Designing a minibinder against a Campylobacter integrase

A protein surface rich in charged side chains poses a chemical problem: water already suits those groups, so a binder must repay the cost of displacing it. The target here is an integrase (DUF4102 domain) from Campylobacter sp. RM12175, and the binder is a helical protein of 68 residues. No experiment backs the structures or outcomes below; all are predictions.

Target sequence: MHKKPMTDKELKSLKPTDKIYRKSCSYCGLMVRVMPSGNKYFEFENKANKIRLAIGEYGDISLNKAKEIAFDMLSRLKSGESLKNSGVTFGALADRLLEIKSATLAPSSIKRDRILLQKPKKLLNMDISKITTLDIIEAIKEFENGSDTPKRLFNLISQVYKSANHITRNITTDINYKYTFKSVSKQNYPTLTKTSDIKALMISIDEYNGYIL

Starting binder: MNREEAREYFKRVLKERYPDDYEQLKDSIEIMVNIYLRRKGTITLEEYLKEAYSILDEMLKEAREDEQ

A model of the two together, with the target as the first chain:
């Protein structure tokens, strides 16, 4: 007898106990972890490979979206891809951010944010845990033209990372925007304007932070 | 293909490929539609089906093993 996948009604009916417990959703290794507080979290589990990875909180992510993510994680596992990465691309998290923001912002604001978030095409398909500060800087530098586009894009990228702090650290906090990018419209200050200068500075900062004793 | 066309296409191929297990797998149809439509332009329908069948086969294998 094949067990049917968990329904949203069944998921909602799971009651907390005084201990953390887990229940299979019977779909692509999807698990739900129920906290004593009543909060519920989705996880991907594959026993054969001894893998357990976080997906997200029920409420932020629907059961159907969690099933979709688990389906994708299982596909990646069978193709030999490493799941040590988060398994979640910057583009997927950007889409999730826009869904969340659509509950409170006008449709025109969401459309503008979506257009901006599509500009850094290299980032969209990268695993968010593998994106470096240099990747972010280079992606934004392509749009330095005296407009406020770089600032708006940086702020949106930071919002994506803030919304994903349960998956990866917000590396945008390592970027000093004013030191790295030109100011809007009237910038004639001596600034770091060459990619080679930016790379040299970022290397120096990394070496300082990781000094060898 | 649009969303309705993809949904009907995946429904048909899953019934044909998995006649005995379709009821267990039909919940995957909308998930498969979402993934394919997001990836079209970078993956062909044939390539996607091959990938999806691998996943559905794994699900059925694991379900049978869990019965014990």
């Amino acid at each position: 007898m094949h067990k049917k996948p968990m329904t949203d009604k069944e998921l909602k009916s799971l009651k907390p106990t005084d201990k953390i417990y887990r229940k299979s959703c019977s779909y692509c290794g999807l698990m739900v972890r129920v906290m004593p507080s009543g909060n519920k979290y989705f996880e991907f589990e594959n026993k054969a490979n001894k893998i357990r990875l976080a997906i997200g909180e029920y409420g932020d992510i629907s059961l159907n979206k969690a099933k979709e993510i688990a389906f994708d994680m299982l596909s990646r596992l069978k193709s030999g891809e490493s799941l040590k990465n988060s398994g979640v691309t910057f583009g997927a998290l950007a889409d999730r951010l826009l869904e969340i923001k659509s509950a409170t912002l006008a449709p025109s604001s969401i459309k503008r944010d979506r257009i901006l978030l599509q500009k850094p095409k290299k980032l969209l398909n990268m695993d968010i845990s593998k994106i470096t500060t240099l990747d972010i800087i280079e992606a934004i530098k392509e749009f330095e033209n005296g407009s406020d586009t770089p600032k708006r894009l940086f702020n949106l990228i930071s919002q994506v990372y803030k919304s994903a702090n349960h998956i990866t650290r917000n590396i945008t906090t390592d970027i000093n925007y004013k030191y790295t990018f030109k100011s809007v419209s009237k910038q004639n200050y001596p600034t770091l304007t060459k990619t080679s200068d930016i790379k040299a500075l970022m290397i120096s900062i990394d070496e300082y932070n990781g000094y060898i004793l | 293909m649009n969303r309705e066309e993809a949904r009907e296409y995946f429904k048909r191929v899953l019934k044909e490929r998995y006649p005995d297990d379709y009821e267990q797998l039909k919940d995957s149809i909308e998930i498969m539609v979402n993934i394919y439509l997001r990836r079209k332009g970078t993956i062909t329908l044939e390539e996607y089906l091959k990938e999806a069948y691998s996943i559905l086969d794994e699900m059925l294998k694991e379900a049978r093993e869990d019965e014990q």

Each mutant is made from, and compared with, the template, meaning the best binder so far. The first template is the starting design, which has no reliable docked position.

Q: Would swapping the template for the A52L, E62R mutant improve predicted binding?

A: No, it is a setback. The mutations add bulk and reverse a charge on the binder's third helix. Neither design docks convincingly, so contacts cannot explain the decline.

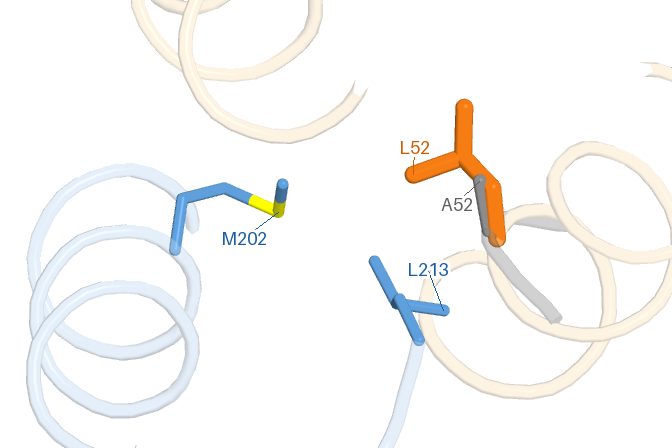
A52L near target Met202 and Leu213, with the old binder laid onto the new pose; old side chains are gray, new ones orange and target residues blue. The close-ups each come from a single predicted structure, whose polar contacts are dashed; the text follows the consensus of the predictions, so the two can differ.

Q: Do R38E and I55F render the binder less effective?

A: Yes, it is predicted to be less effective. The second helix trades a positive charge for a negative one and the third gains an aromatic ring, but placement remains too uncertain to say why this hurts.

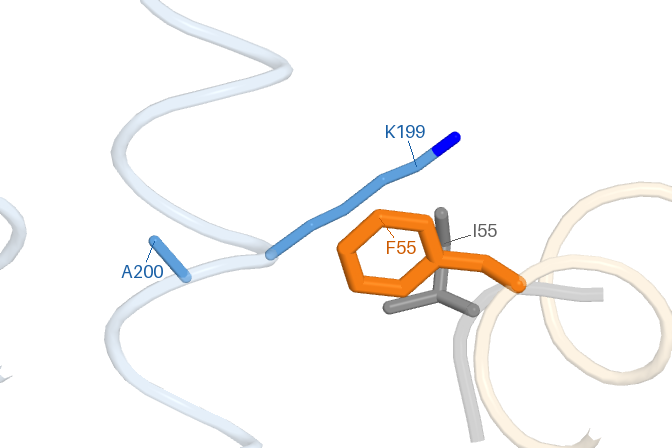
I55F near target Lys199 and Ala200, with the old binder laid onto the new pose.

Q: Would Y48F and E58D disrupt binding?

A: No, they enhance predicted binding, and this mutant becomes the template. A credible complex now appears, with the binder's shorter acid, Asp58, forming a salt bridge to target Lys78. Binder Phe48 makes no stable target contact, though losing its hydroxyl could matter indirectly. Neither mutation can be credited alone.

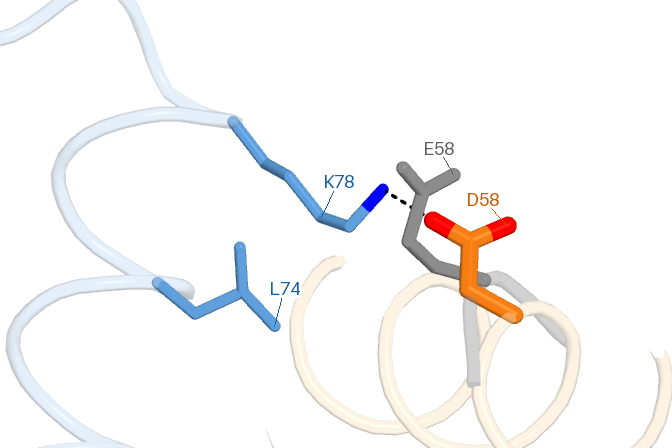
E58D with target Leu74 and Lys78.

Q: I31V and M59I would impair recognition of the target. True?

A: True, modelled recognition is impaired. In the template, binder Ile31 rests against target Tyr27, Lys67, Glu68 and Phe71, while binder Met59 meets target Tyr27 and Cys28. The mutant no longer docks reliably. Valine may underfill its space, but the change at 59 could also contribute.

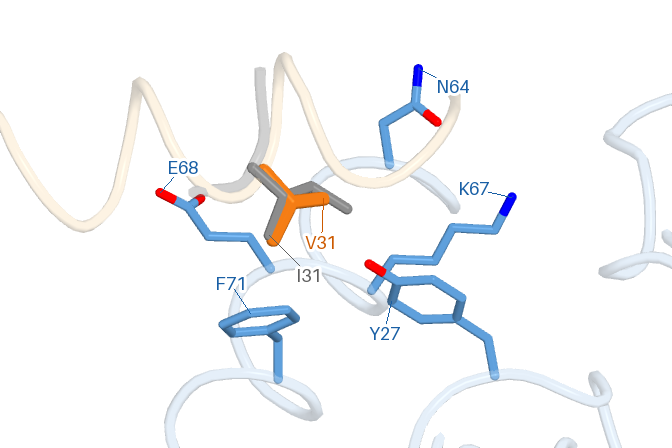
I31V with target Tyr27, Lys67, Glu68 and Phe71.

Q: Would K40Y with S54E be an improvement on the template?

A: No, the prediction is a large setback. Binder Lys40 is a loop residue with no lasting target contact, whereas binder Ser54 hydrogen-bonds to target Lys78. Glutamate might seem a good partner for lysine, yet the docking becomes uncertain. It may be too long here, or the new tyrosine may be responsible.

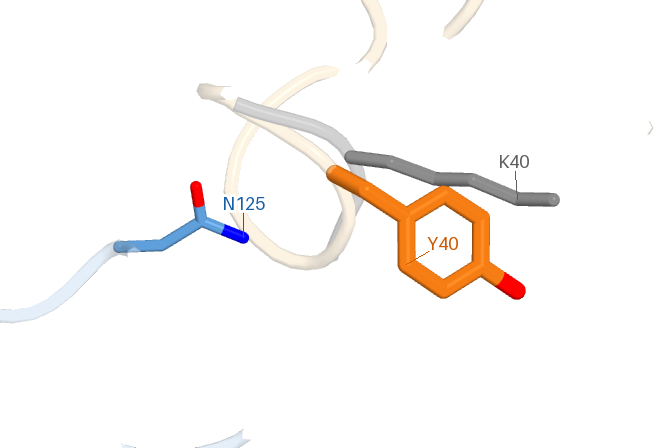
K40Y near target Asn125, with the mutant laid onto the earlier design's pose.

Q: Do Q24F and R64K make the binder less effective?

A: No, it is predicted to be more effective, and both mutations enter the template. Binder Gln24 only grazed target Lys3; Phe24 lies against target His2, plausibly because a flat ring suits histidine. Binder Lys64 also reaches that histidine, where arginine had no stable contact, and binder Asp66 now meets target Lys3.

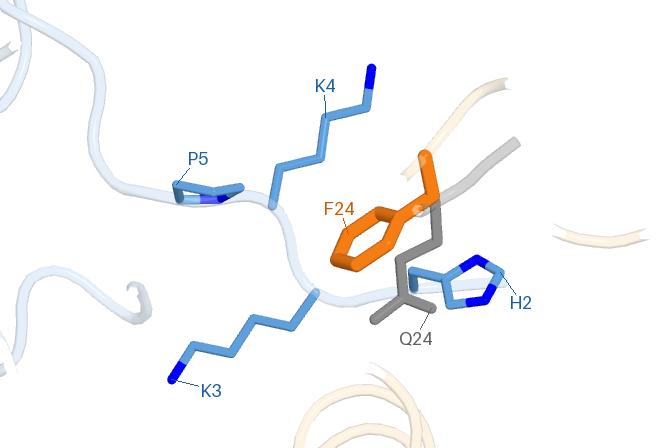
Q24F with target His2, Lys3, Lys4 and Pro5.

Q: Would S28N and E51Q disrupt binding?

A: No, computed binding is enhanced, and the template takes both. Binder Asn28 keeps serine's hydrogen bond to target Tyr27. Binder Gln51 keeps glutamate's hydrogen bond to target Ser75 and its contact with target Ser79, perhaps more cheaply, since a neutral amide sheds water more readily.

Elsewhere, binder Arg39 gains contact with target Arg76 and binder Met59 with target Phe71, while binder Lys64 leaves target His2. The benefit may lie in this resettling.

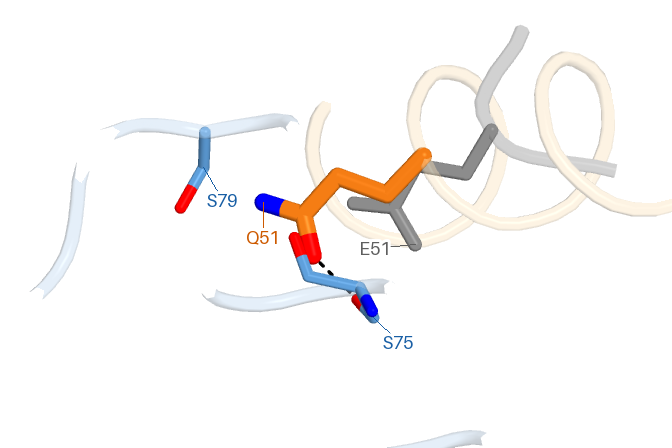
E51Q with target Ser75 and Ser79.

Q: I55Y and L60Q would impair recognition. True?

A: True, predicted recognition is severely impaired. Binder Ile55 nestles among target Phe71, Leu74, Ser75 and Lys78, while binder Leu60 has no consistent target contact. The mutant has no trustworthy docking. Tyrosine probably crowds this spot, although polar glutamine at 60 could also unsettle the binder's fold.

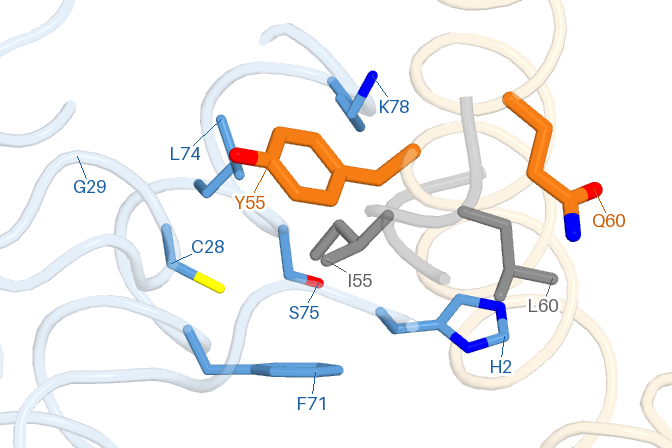
I55Y and L60Q with target His2, Cys28, Phe71, Leu74, Ser75 and Lys78, the mutant laid onto the earlier design's pose.

Q: Would trading the template for the I31K, D58E mutant improve binding?

A: No, it is a predicted setback. Binder Lys31 retains isoleucine's contacts with target Tyr27, Lys67 and Glu68 and adds a hydrogen bond to target Asn64, but loses target Phe71. Binder Glu58 preserves the salt bridge to target Lys78, and binder Arg38 gains one to target Asp95. The new polar links may not repay the lost hydrophobic contact.

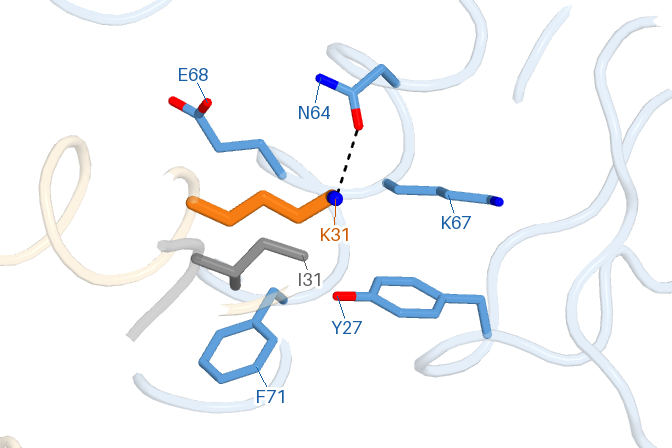
I31K with target Tyr27, Asn64, Lys67, Glu68 and Phe71.

Q: Do F24N and I35E render the binder less effective?

A: Yes, far less effective in the model, which no longer places the binder with confidence. Asparagine removes the ring that lay against target His2. Binder Ile35 sat against target Glu68, Phe71 and Asp72, so glutamate there would probably face repulsion from the acids while covering the ring poorly.

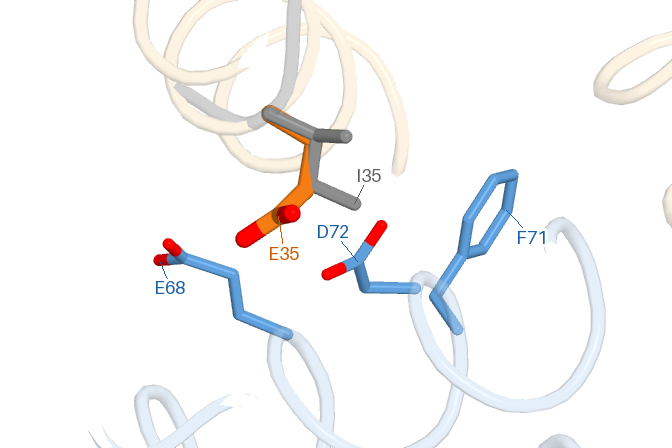
I35E with target Glu68, Phe71 and Asp72, the mutant laid onto the earlier design's pose.

Q: Would F24L, R39I and S54G disrupt binding?

A: Yes, predicted binding is badly disrupted, and no dependable complex remains. Binder Arg39 formed salt bridges with target Asp72 and Glu81, despite the nearby positive charge of target Arg76; isoleucine cannot do this. Leucine replaces the ring beside target His2, and glycine removes the hydroxyl bonded to target Lys78 while possibly loosening the helix. Any of these could account for the loss.

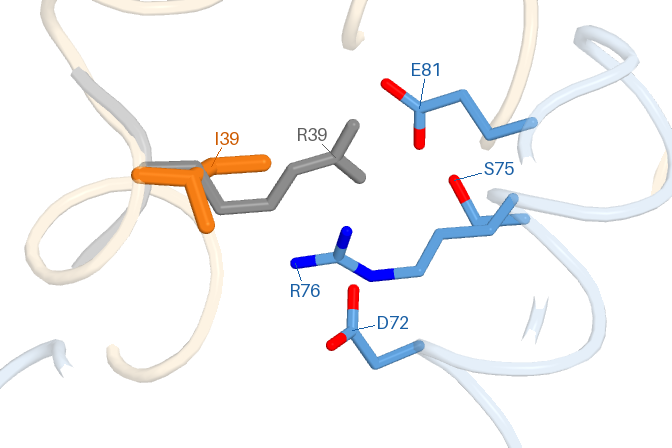
R39I with target Asp72, Ser75, Arg76 and Glu81, the mutant laid onto the earlier design's pose.

Q: I55L and K64L would impair recognition. True?

A: True, computed recognition suffers greatly. Binder position 64 has no stable target contact before or after. Binder Leu55 still meets target Phe71, Leu74 and Ser75, but exchanges target Lys78 for Cys28. Binder Gln51 loses its hydrogen bond to target Ser75 and binder Ser54 its packing against target Lys78, although binder Arg38 gains a salt bridge to target Asp72. Leucine's different branching may shift the third helix.

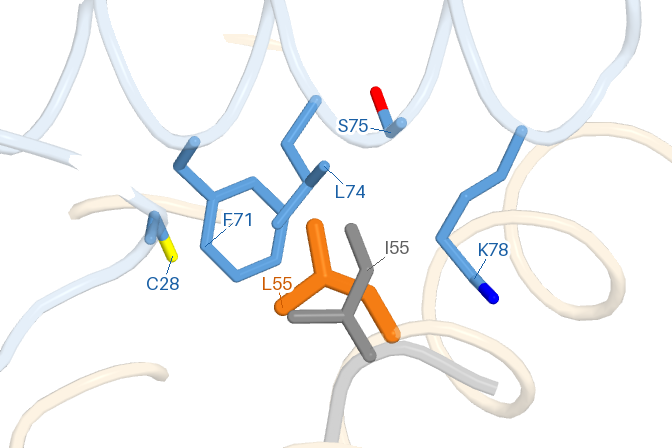
I55L with target Cys28, Phe71, Leu74, Ser75 and Lys78.

Q: Would M59E with E67D improve on the template?

A: No, it is predicted to be a lateral change, and the template stays. Binder Glu59 keeps methionine's contact with target Tyr27 and gives up target Phe71, but touches target Cys28 and hydrogen-bonds to its backbone, which may compensate. Binder Asp67 meets target Met1 as glutamate did, and binder Lys64 returns to target His2.

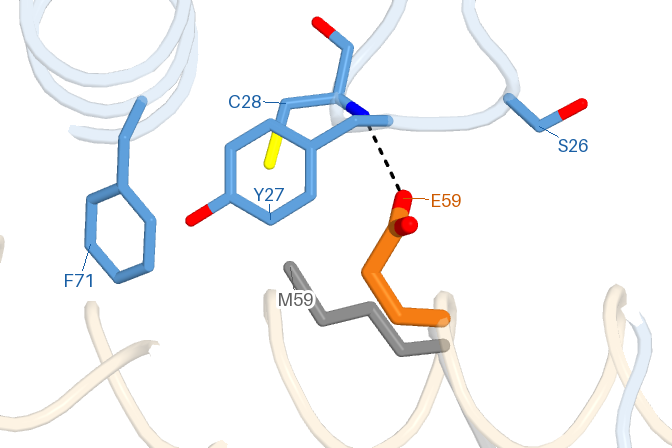
M59E with target Ser26, Tyr27, Cys28 and Phe71.

Q: Do F24N and D58A make the binder less effective?

A: Yes, it is expected to be much less effective. Binder Asn24 only brushes target His2, and binder Ala58 cannot form aspartate's salt bridge to target Lys78. Binder Ser54 also loses its hydrogen bond to that lysine, and binder Met59 leaves target Phe71. A new salt bridge from binder Arg38 to target Asp72 apparently cannot offset these losses.

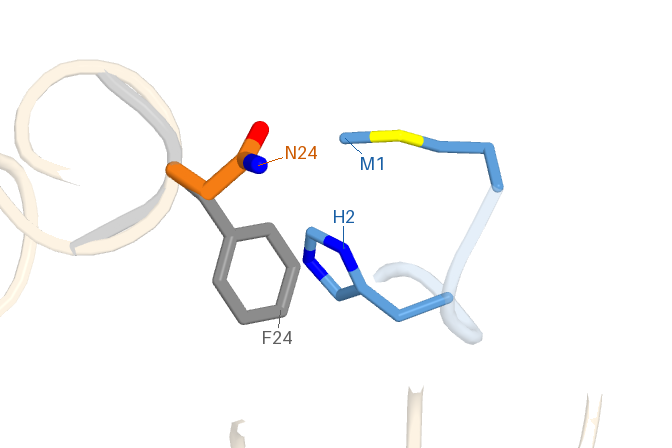
F24N with target Met1 and His2, the old binder laid onto the new pose.

Q: Would I55V, M59I and E65S disrupt binding?

A: No, they enhance predicted binding, and all are kept. Binder Val55 gives up target Lys78 but holds target Phe71, Leu74 and Ser75. Binder Ile59 adds target Cys28 to methionine's contacts with target Tyr27 and Phe71. Binder position 65 stays free of stable target contacts.

Binder Leu56 now reaches target Phe71, binder Lys64 meets target His2, and binder Ala63 forms a backbone-to-backbone hydrogen bond with target Lys3, though binder Gln51 packs less against target Ser75. Smaller valine may let the helix settle closer. M59I fared worse alongside I31V in an earlier template, so its value may depend on its companions.

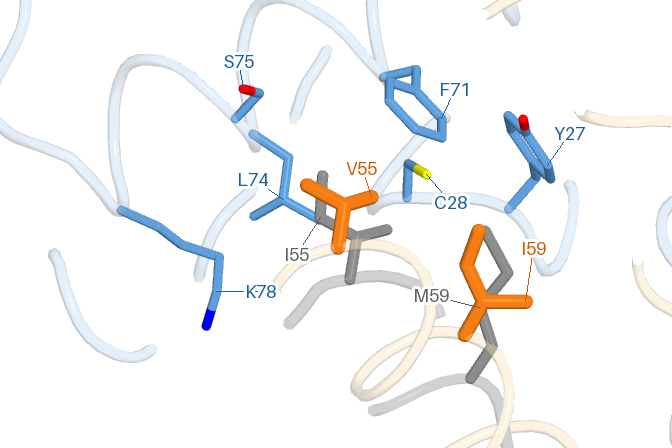
I55V and M59I with target Tyr27, Cys28, Phe71, Leu74, Ser75 and Lys78.

This mutant is the best design overall, with a confidently modelled interface and far better predicted binding than the start.

Final binder: MNREEAREYFKRVLKERYPDDYEFLKDNIEIMVNIYLRRKGTITLEEFLKQAYSVLDDILKEAKSDEQ

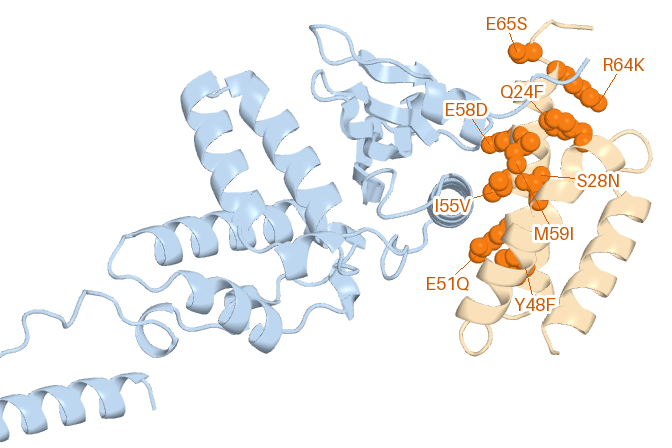
The final complex, with the target pale blue, the binder pale orange and side chains that differ from the start as orange spheres.

What does this target want? Since the mutations came in groups, individual preferences are inferences. The predictions favor a hydrophobic center around target Phe71, supplied by binder Ile31, Met32, Ile35, Ala52, Val55, Leu56 and Ile59. Position 55 seems to need a compact, beta-branched side chain, while 59 can tolerate glutamate.

Around that center, the predictions favor matched polar partners: binder Arg39 for target Asp72 and Glu81, binder Asn34 and Arg38 for target Glu68, and binder Ser54 and Asp58 for target Lys78. Amides appear to suit binder position 28, by target Tyr27, and 51, by target Ser75, Ser79 and Glu81. An aromatic ring at binder position 24 is favored against target His2.

The predictions argue against leucine or aromatic bulk at binder position 55, valine or lysine at 31, an acid at 35, and giving up the ring at 24 or the side chains that pair with target charges at 39, 54 and 58.